Biochemist: The target is a HipA N-terminal domain-containing protein from Actinomycetes, and the binder is a 91-residue miniprotein.

Target sequence: MTDLEALRRVRGADVYKAGCLAASITRAKGGGTEFAYLPGYSGDPVASTLPVDAAPVISASGSVPAFFAGLLPEGHRLTVLRRAVKTSVNDELSLLLAVGADAPGDVQVYPSADSS

Starting design: SKKLLKKLMEKQKKIIEKKFKELLEDPKIKTIDDLYVAMYGIMFELKLDVKEILKLFEDSEDRQEFIRNFRKDFEKAKDKAEKEFKKRKAQ

Computed backbone of the complex, before any changes:
Amino acid sequence: MTDLEALRRVRGADVYKAGCLAASITRAKGGGTEFAYLPGYSGDPVASTLPVDAAPVISASGSVPAFFAGLLPEGHRLTVLRRAVKTSVNDELSLLLAVGADAPGDVQVYPSADSS
Amino acid sequence: SKKLLKKLMEKQKKIIEKKFKELLEDPKIKTIDDLYVAMYGIMFELKLDVKEILKLFEDSEDRQEFIRNFRKDFEKAKDKAEKEFKKRKAQ
Repeated sequence: MTDLEALRRVRGADVYKAGCLAASITRAKGGGTEFAYLPGYSGDPVASTLPVDAAPVISASGSVPAFFAGLLPEGHRLTVLRRAVKTSVNDELSLLLAVGADAPGDVQVYPSADSS
Repeated sequence: SKKLLKKLMEKQKKIIEKKFKELLEDPKIKTIDDLYVAMYGIMFELKLDVKEILKLFEDSEDRQEFIRNFRKDFEKAKDKAEKEFKKRKAQ
């Protein structure tokens, strides 16, 4: 079976909006994340709380922006996912990378393939 | 473009079905929680593949259709696997 601990080693995520690569979420120094639109992205905002012309969003303490945190499972399913990833600290990016097909809307989050 | 889209969607559907069939045959899957962990693992593996597939389409509408079909096929396979697992445990 796939070792979900590997999610903790993924350095970032690619964010698609309406089939277009729109943004990235990357791990920030200090244990948080940074959400940023790609340079030159001109499509719709990923969410109303994340306008395209805004500065990058830094989320502290292992968090992702609230829109993405809302895509995580709740209750027992979240407990199972956290256990499988074996994180001792908050690490919402790792969890986000394992959720997926049942998120509503046109936003999709994929692991970054950046091996560099 | 339309032929490529349909071919890749059918290929992806078969991959999803094979993954869930193998999951139900795995003796390590003993509890419903084991099943959920394995399903998250399948989603992560498939996301790596889907990301590369999306690069093959120039048209965002084709990417959206592939993504929608991928989500539908995954959810259908997930629901079927949950039902089958619960049925086997009941007897």

How does the binder sit?

Structural biologist: Its second helix runs across the target's H76, R77, V80, L81 and A98 toward Y110 and P111. Its third helix meets the target loops at A18–G19 and A101–G105. All structures and binding outcomes here are computed, and none has been checked by experiment.

Biochemist: Take the starting design as our template. Binder E75 lies near the target's D102, which is also negative. What does E75Y do?

Structural biologist: Predicted binding is weaker. The tyrosine hydrogen-bonds to D102 and the A101 backbone, but binder K78 loses its salt bridge to D102 and binder Y40 leaves A98. Those losses may outweigh the gains.

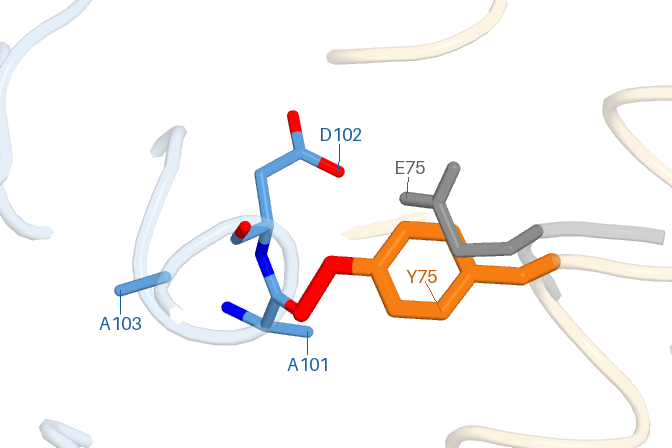
E75Y beside target A101, D102 and A103, with the old side chain gray, the new one orange and target residues blue. These views use one predicted model apiece and draw its polar contacts as dashes; the text counts only contacts that most of the models share.

Biochemist: Binder E82 forms a salt bridge with target R77. What about E82T?

Structural biologist: It scores level with the template. Threonine makes no lasting contact, so the bridge probably contributes little.

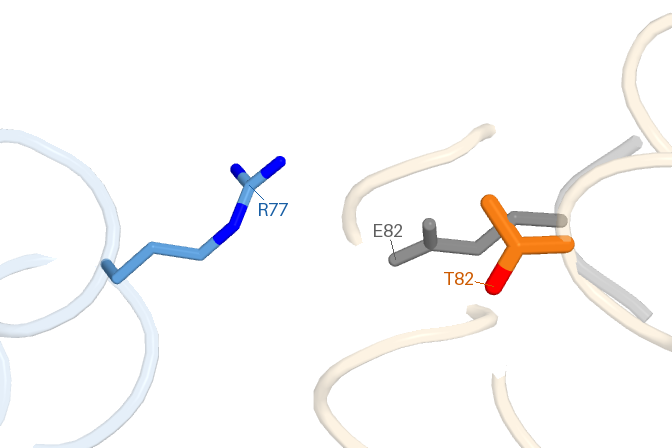
E82T near target R77.

Biochemist: Y40A replaces a binder ring that rests against target L81 and A98.

Structural biologist: Predicted affinity is about the same. Alanine only grazes those residues and L4, suggesting that tyrosine gains little overall from this mostly nonpolar pocket.

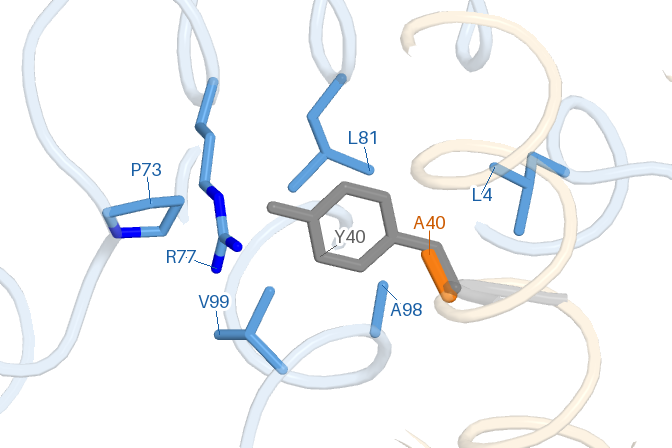
Y40A with target L4, L81 and A98.

Biochemist: What about L54F with S60P? Binder L54 lies against target Y16 and Y110, while S60 skims A18, G19 and C20.

Structural biologist: Predicted binding holds steady. Phenylalanine keeps the leucine's partners, and proline settles against G19 and C20. The pair seems tolerated, but the template stays.

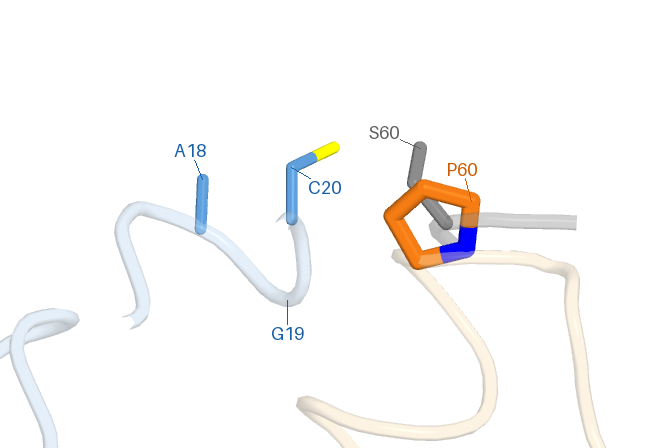
S60P beside target A18, G19 and C20.

Biochemist: Now M43Y with R71Y. Binder M43 touches target G100 and A101, and R71 hydrogen-bonds to the backbone of A101, A103 and G105.

Structural biologist: This design roughly ties with the template. Y43 shifts to A98 and V99, and Y71 rests on A101, A103 and Q108. New packing may offset the lost hydrogen bonds.

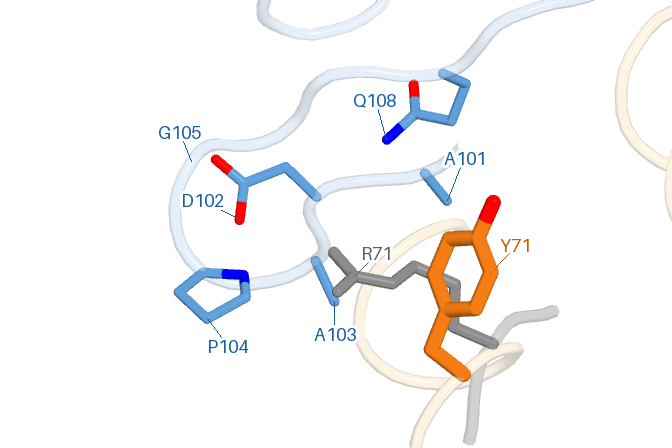
R71Y with target A101, A103, G105 and Q108.

Biochemist: And R71W, changing that same arginine, with E45R? Binder E45 hydrogen-bonds to target T2.

Structural biologist: Predicted affinity falls. R45 hardly reaches T2, and W71 lies on G100 and A101 without the backbone bonds. Binder V50 and L54 also lose Y110. Either mutation could be responsible.

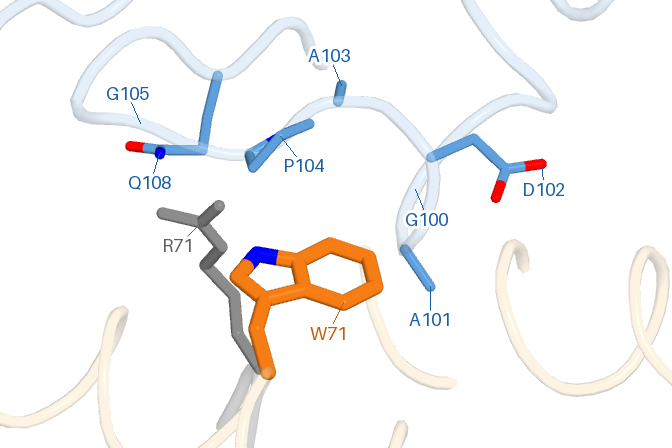
R71W along the target loop from G100 to G105.

Biochemist: Next, M39Q with F44Y. Binder M39 has no stable contact, while F44 sits among target T2, L7, V10 and P111.

Structural biologist: Predicted binding is stronger, so this becomes the template. Y44 contacts L7, L97 and P111, and binder Y36 gains H76 and V80, although E45 loses its bond to T2. Q39 still has no steady partner, which hints at the tyrosine, but the effects cannot be separated.

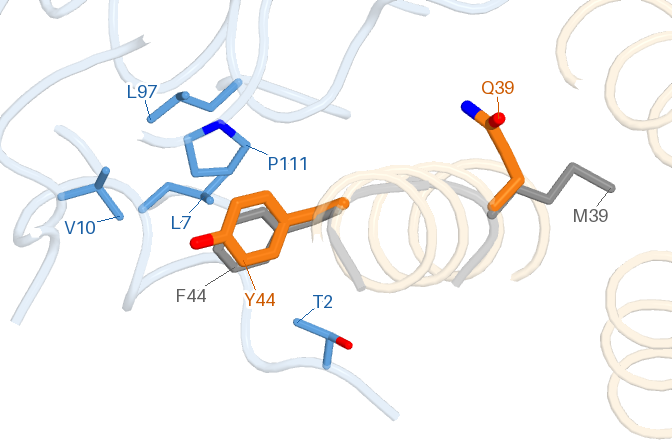
F44Y and M39Q, with target T2, L7, V10, L97 and P111.

Biochemist: In this template, binder Y40 touches target L4, L81, A98 and V99. How does Y40F fare?

Structural biologist: It scores above the template and replaces it. The ring contacts P73, R77, L81 and A98, while binder Q39 bonds to R77 and E45 regains T2. Tyrosine's hydroxyl may have cancelled the benefit of its ring in this greasy pocket, which would also explain why alanine matched it.

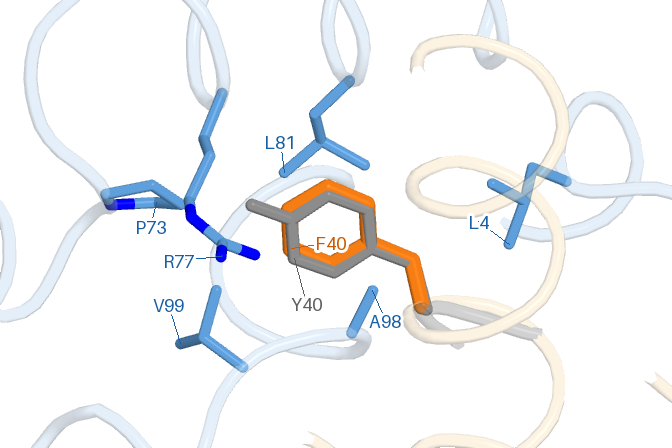
Y40F among target P73, R77, L81 and A98.

Biochemist: D33K reverses a charge. Binder D33 hydrogen-bonds to target H76, touches V80 and pairs with R83.

Structural biologist: Predicted affinity barely moves. Lysine still lies against H76 and V80, though it puts a positive charge near R83. Packing may matter more than charge here, and the template keeps D33.

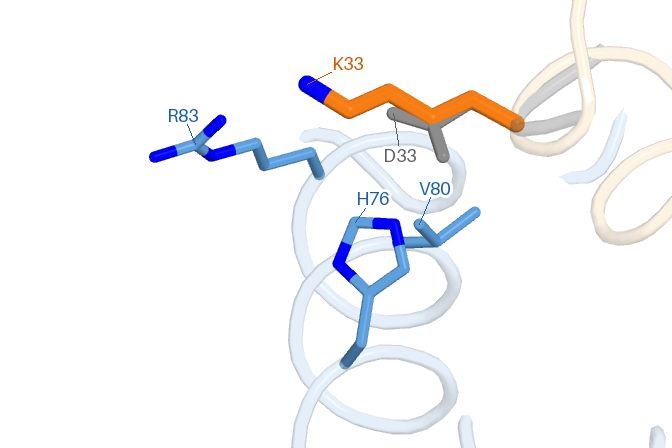
D33K with target H76, V80 and R83.

Biochemist: Binder K51 forms a salt bridge with target D14, leans on Y110 and bonds to the P111 backbone. What does K51R do?

Structural biologist: Predicted affinity rises, and R51 joins the template. The D14 bridge goes, but arginine lies along Y110, P111 and A113 and bonds to the backbone of P111 and S112. Its broad, flat tip probably suits this stretch by offering both surface and hydrogen-bond donors.

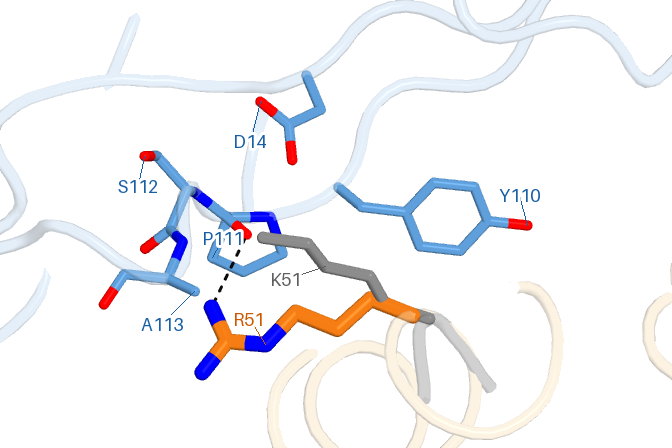
K51R with target D14 and Y110 through A113.

Biochemist: Binder S60 now rests on target G19. What about S60A?

Structural biologist: Predicted binding is essentially unchanged. Alanine makes the same contact, so the hydroxyl seems dispensable. The template keeps serine.

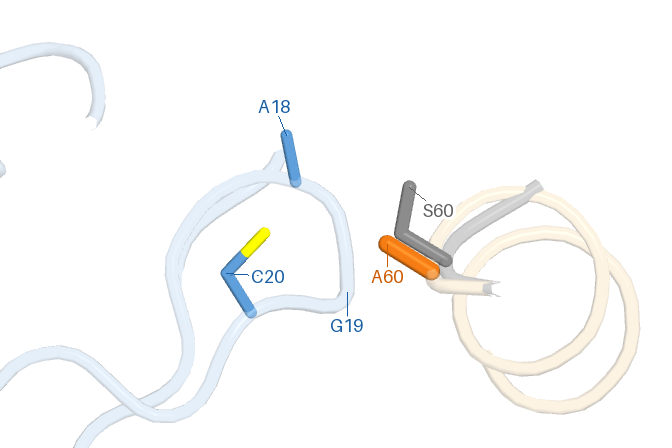
S60A beside target A18, G19 and C20.

Biochemist: Then Y36V with R63Q. Binder Y36 covers target H76, R77 and V80, and R63 hydrogen-bonds to the G19 backbone.

Structural biologist: That design scores below the template. Valine no longer reaches H76, and glutamine touches G19 without the bond. Both side chains are shorter, and either could account for the drop.

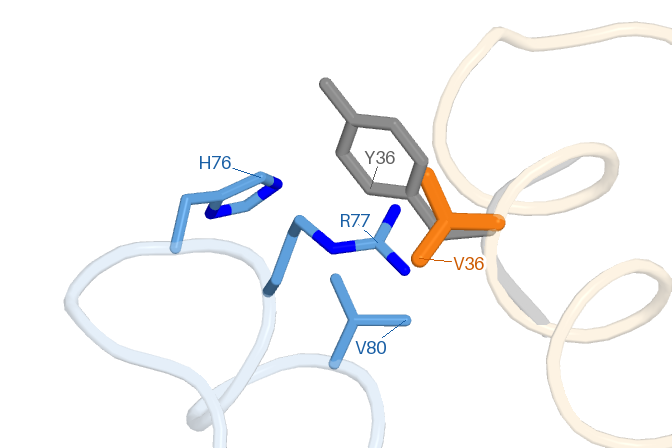
Y36V against target H76, R77 and V80.

Biochemist: What about E45F with K47R? Binder E45 bonds to target T2. K47 bonds to the backbone of L96, L97, V99 and V109 and lies against Y110 and P111.

Structural biologist: Predicted binding is far weaker. F45 finds no steady partner, and R47 bonds to the backbone of L97 and A98 instead. Arginine may fit poorly where lysine's compact tip sat, but losing the T2 bond could matter too.

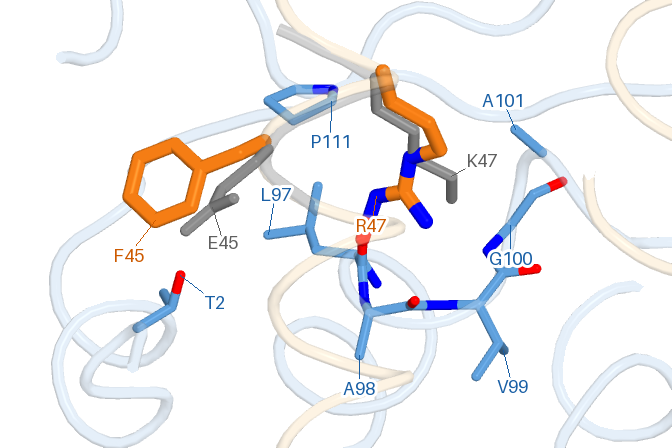
K47R and E45F, with target T2, L97, A98 and P111.

Biochemist: Now F40Y with R63G. Binder F40 fills the pocket around target P73, R77 and L81, and R63 has its bond to G19.

Structural biologist: Predicted affinity falls. Tyrosine loses L4, P73 and R77, and glycine scarcely meets G19. That fits the earlier preference for phenylalanine, though losing the arginine may contribute, and glycine tends to loosen helices.

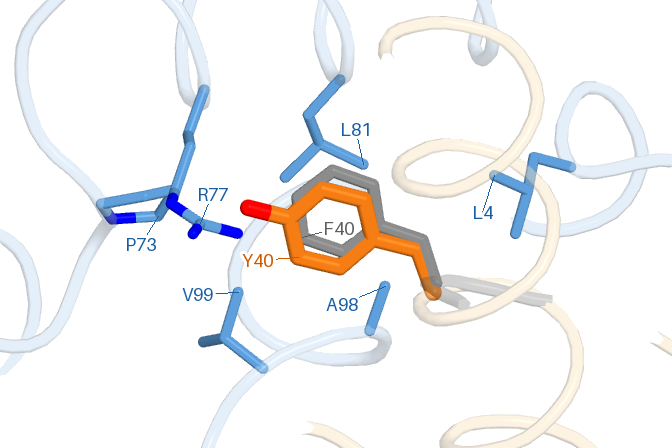
F40Y among target L4, P73, R77 and L81.

Biochemist: How about K47A with E75K? Binder K47 holds its backbone bonds, and E75 touches target A101 and the like-charged D102.

Structural biologist: The design scores above the template and takes its place. A47 only brushes the target and K75 has no steady contact, but binder M43 and R71 now engage D102. Removing the repulsion may help, though E75Y shows that removal alone is no guarantee. Burying K47's charge may also have cost as much as its bonds repaid. Neither mutation is seen alone.

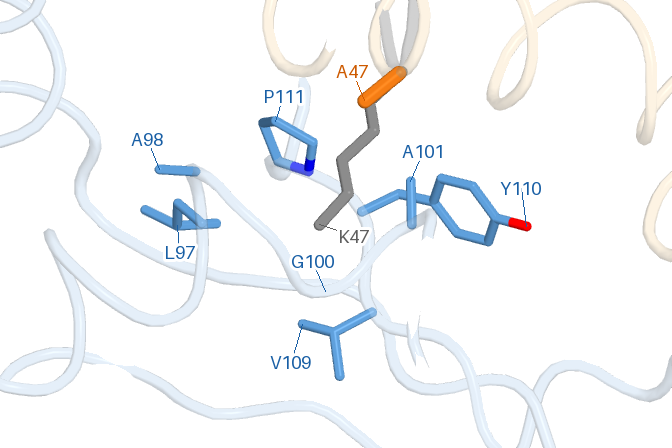
K47A near target L97, A101, Y110 and P111.

Biochemist: Binder Q64 hydrogen-bonds to the backbone of target A18. What does Q64N do?

Structural biologist: Predicted affinity stays about level. The shorter amide keeps that bond and adds one to G19, while binder R71 loses packing against A103 and P104. Either amide seems adequate, and Q64 stays.

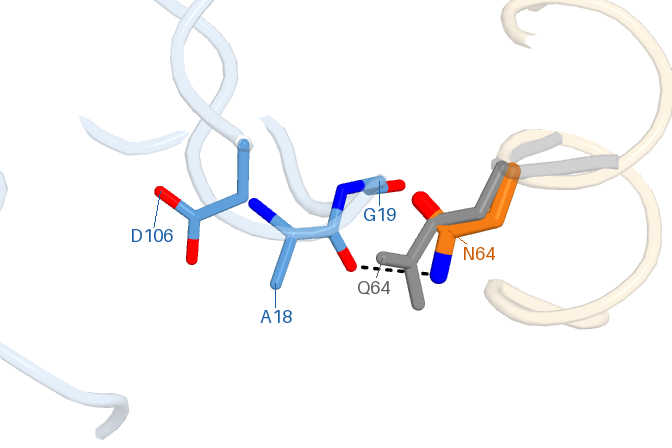
Q64N beside target A18 and G19.

Biochemist: And Y36I, at the binder ring spanning target H76, R77 and V80?

Structural biologist: It scores about even with the template, which stays. Isoleucine contacts only V80, so the ring's wider reach appears optional. That casts some suspicion on R63Q in the earlier pair, although valine is not isoleucine.

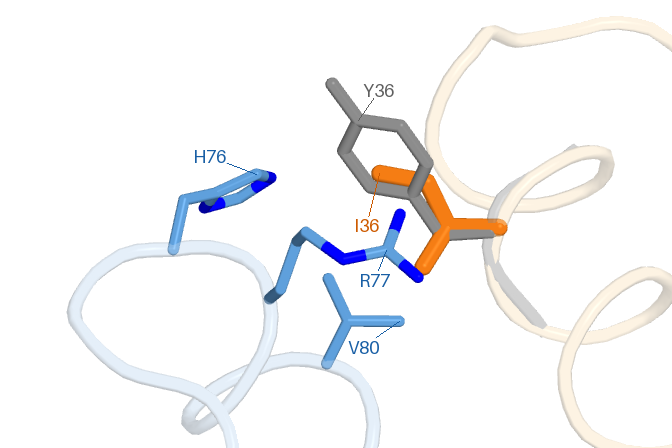
Y36I with target H76, R77 and V80.

Biochemist: Which design is best overall?

Structural biologist: The one carrying M39Q, Y40F, F44Y, K47A, K51R and E75K. Its predicted binding is far stronger than the starting design's, and its interface is modelled with confidence.

Final design: SKKLLKKLMEKQKKIIEKKFKELLEDPKIKTIDDLYVAQFGIMYELALDVREILKLFEDSEDRQEFIRNFRKDFKKAKDKAEKEFKKRKAQ

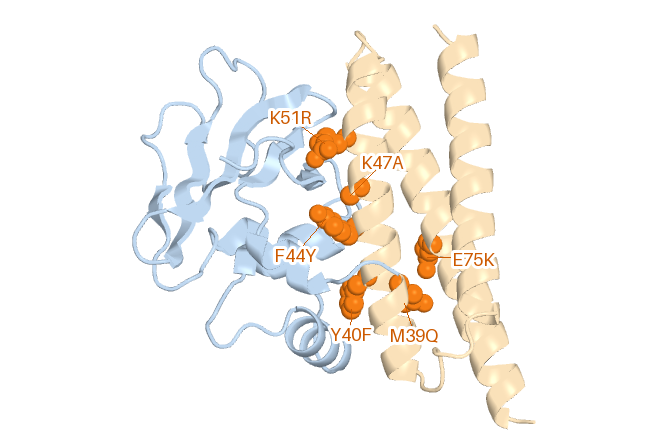
The final complex, with the target pale blue, the binder pale orange and the side chains that differ from the start as orange spheres.

Biochemist: So what does this target want from a binder?

Structural biologist: The predictions most clearly favor phenylalanine at binder position 40, in the pocket by target P73, R77 and L81, and arginine at 51, along target Y110 to A113. They also favor Y44 against target L7 and P111, and A47 with K75, though these come from paired mutations. The best design keeps hydrogen bonds from binder E45 to target T2, R63 to the G19 backbone and R71 to the D102 loop, plus hydrophobic packing from L54 onto Y16 and Y110. Binder positions 33, 36, 60, 64 and 82 each accept some change.

The predictions argue against tyrosine at 75 and a hydroxyl on the ring at 40. Less certainly, they disfavor arginine at 47, tryptophan at 71, replacing E45 or shortening R63. Extra hydrogen bonds do not reliably raise predicted affinity, so judge each side chain by how well it fits and what it does to its neighbors.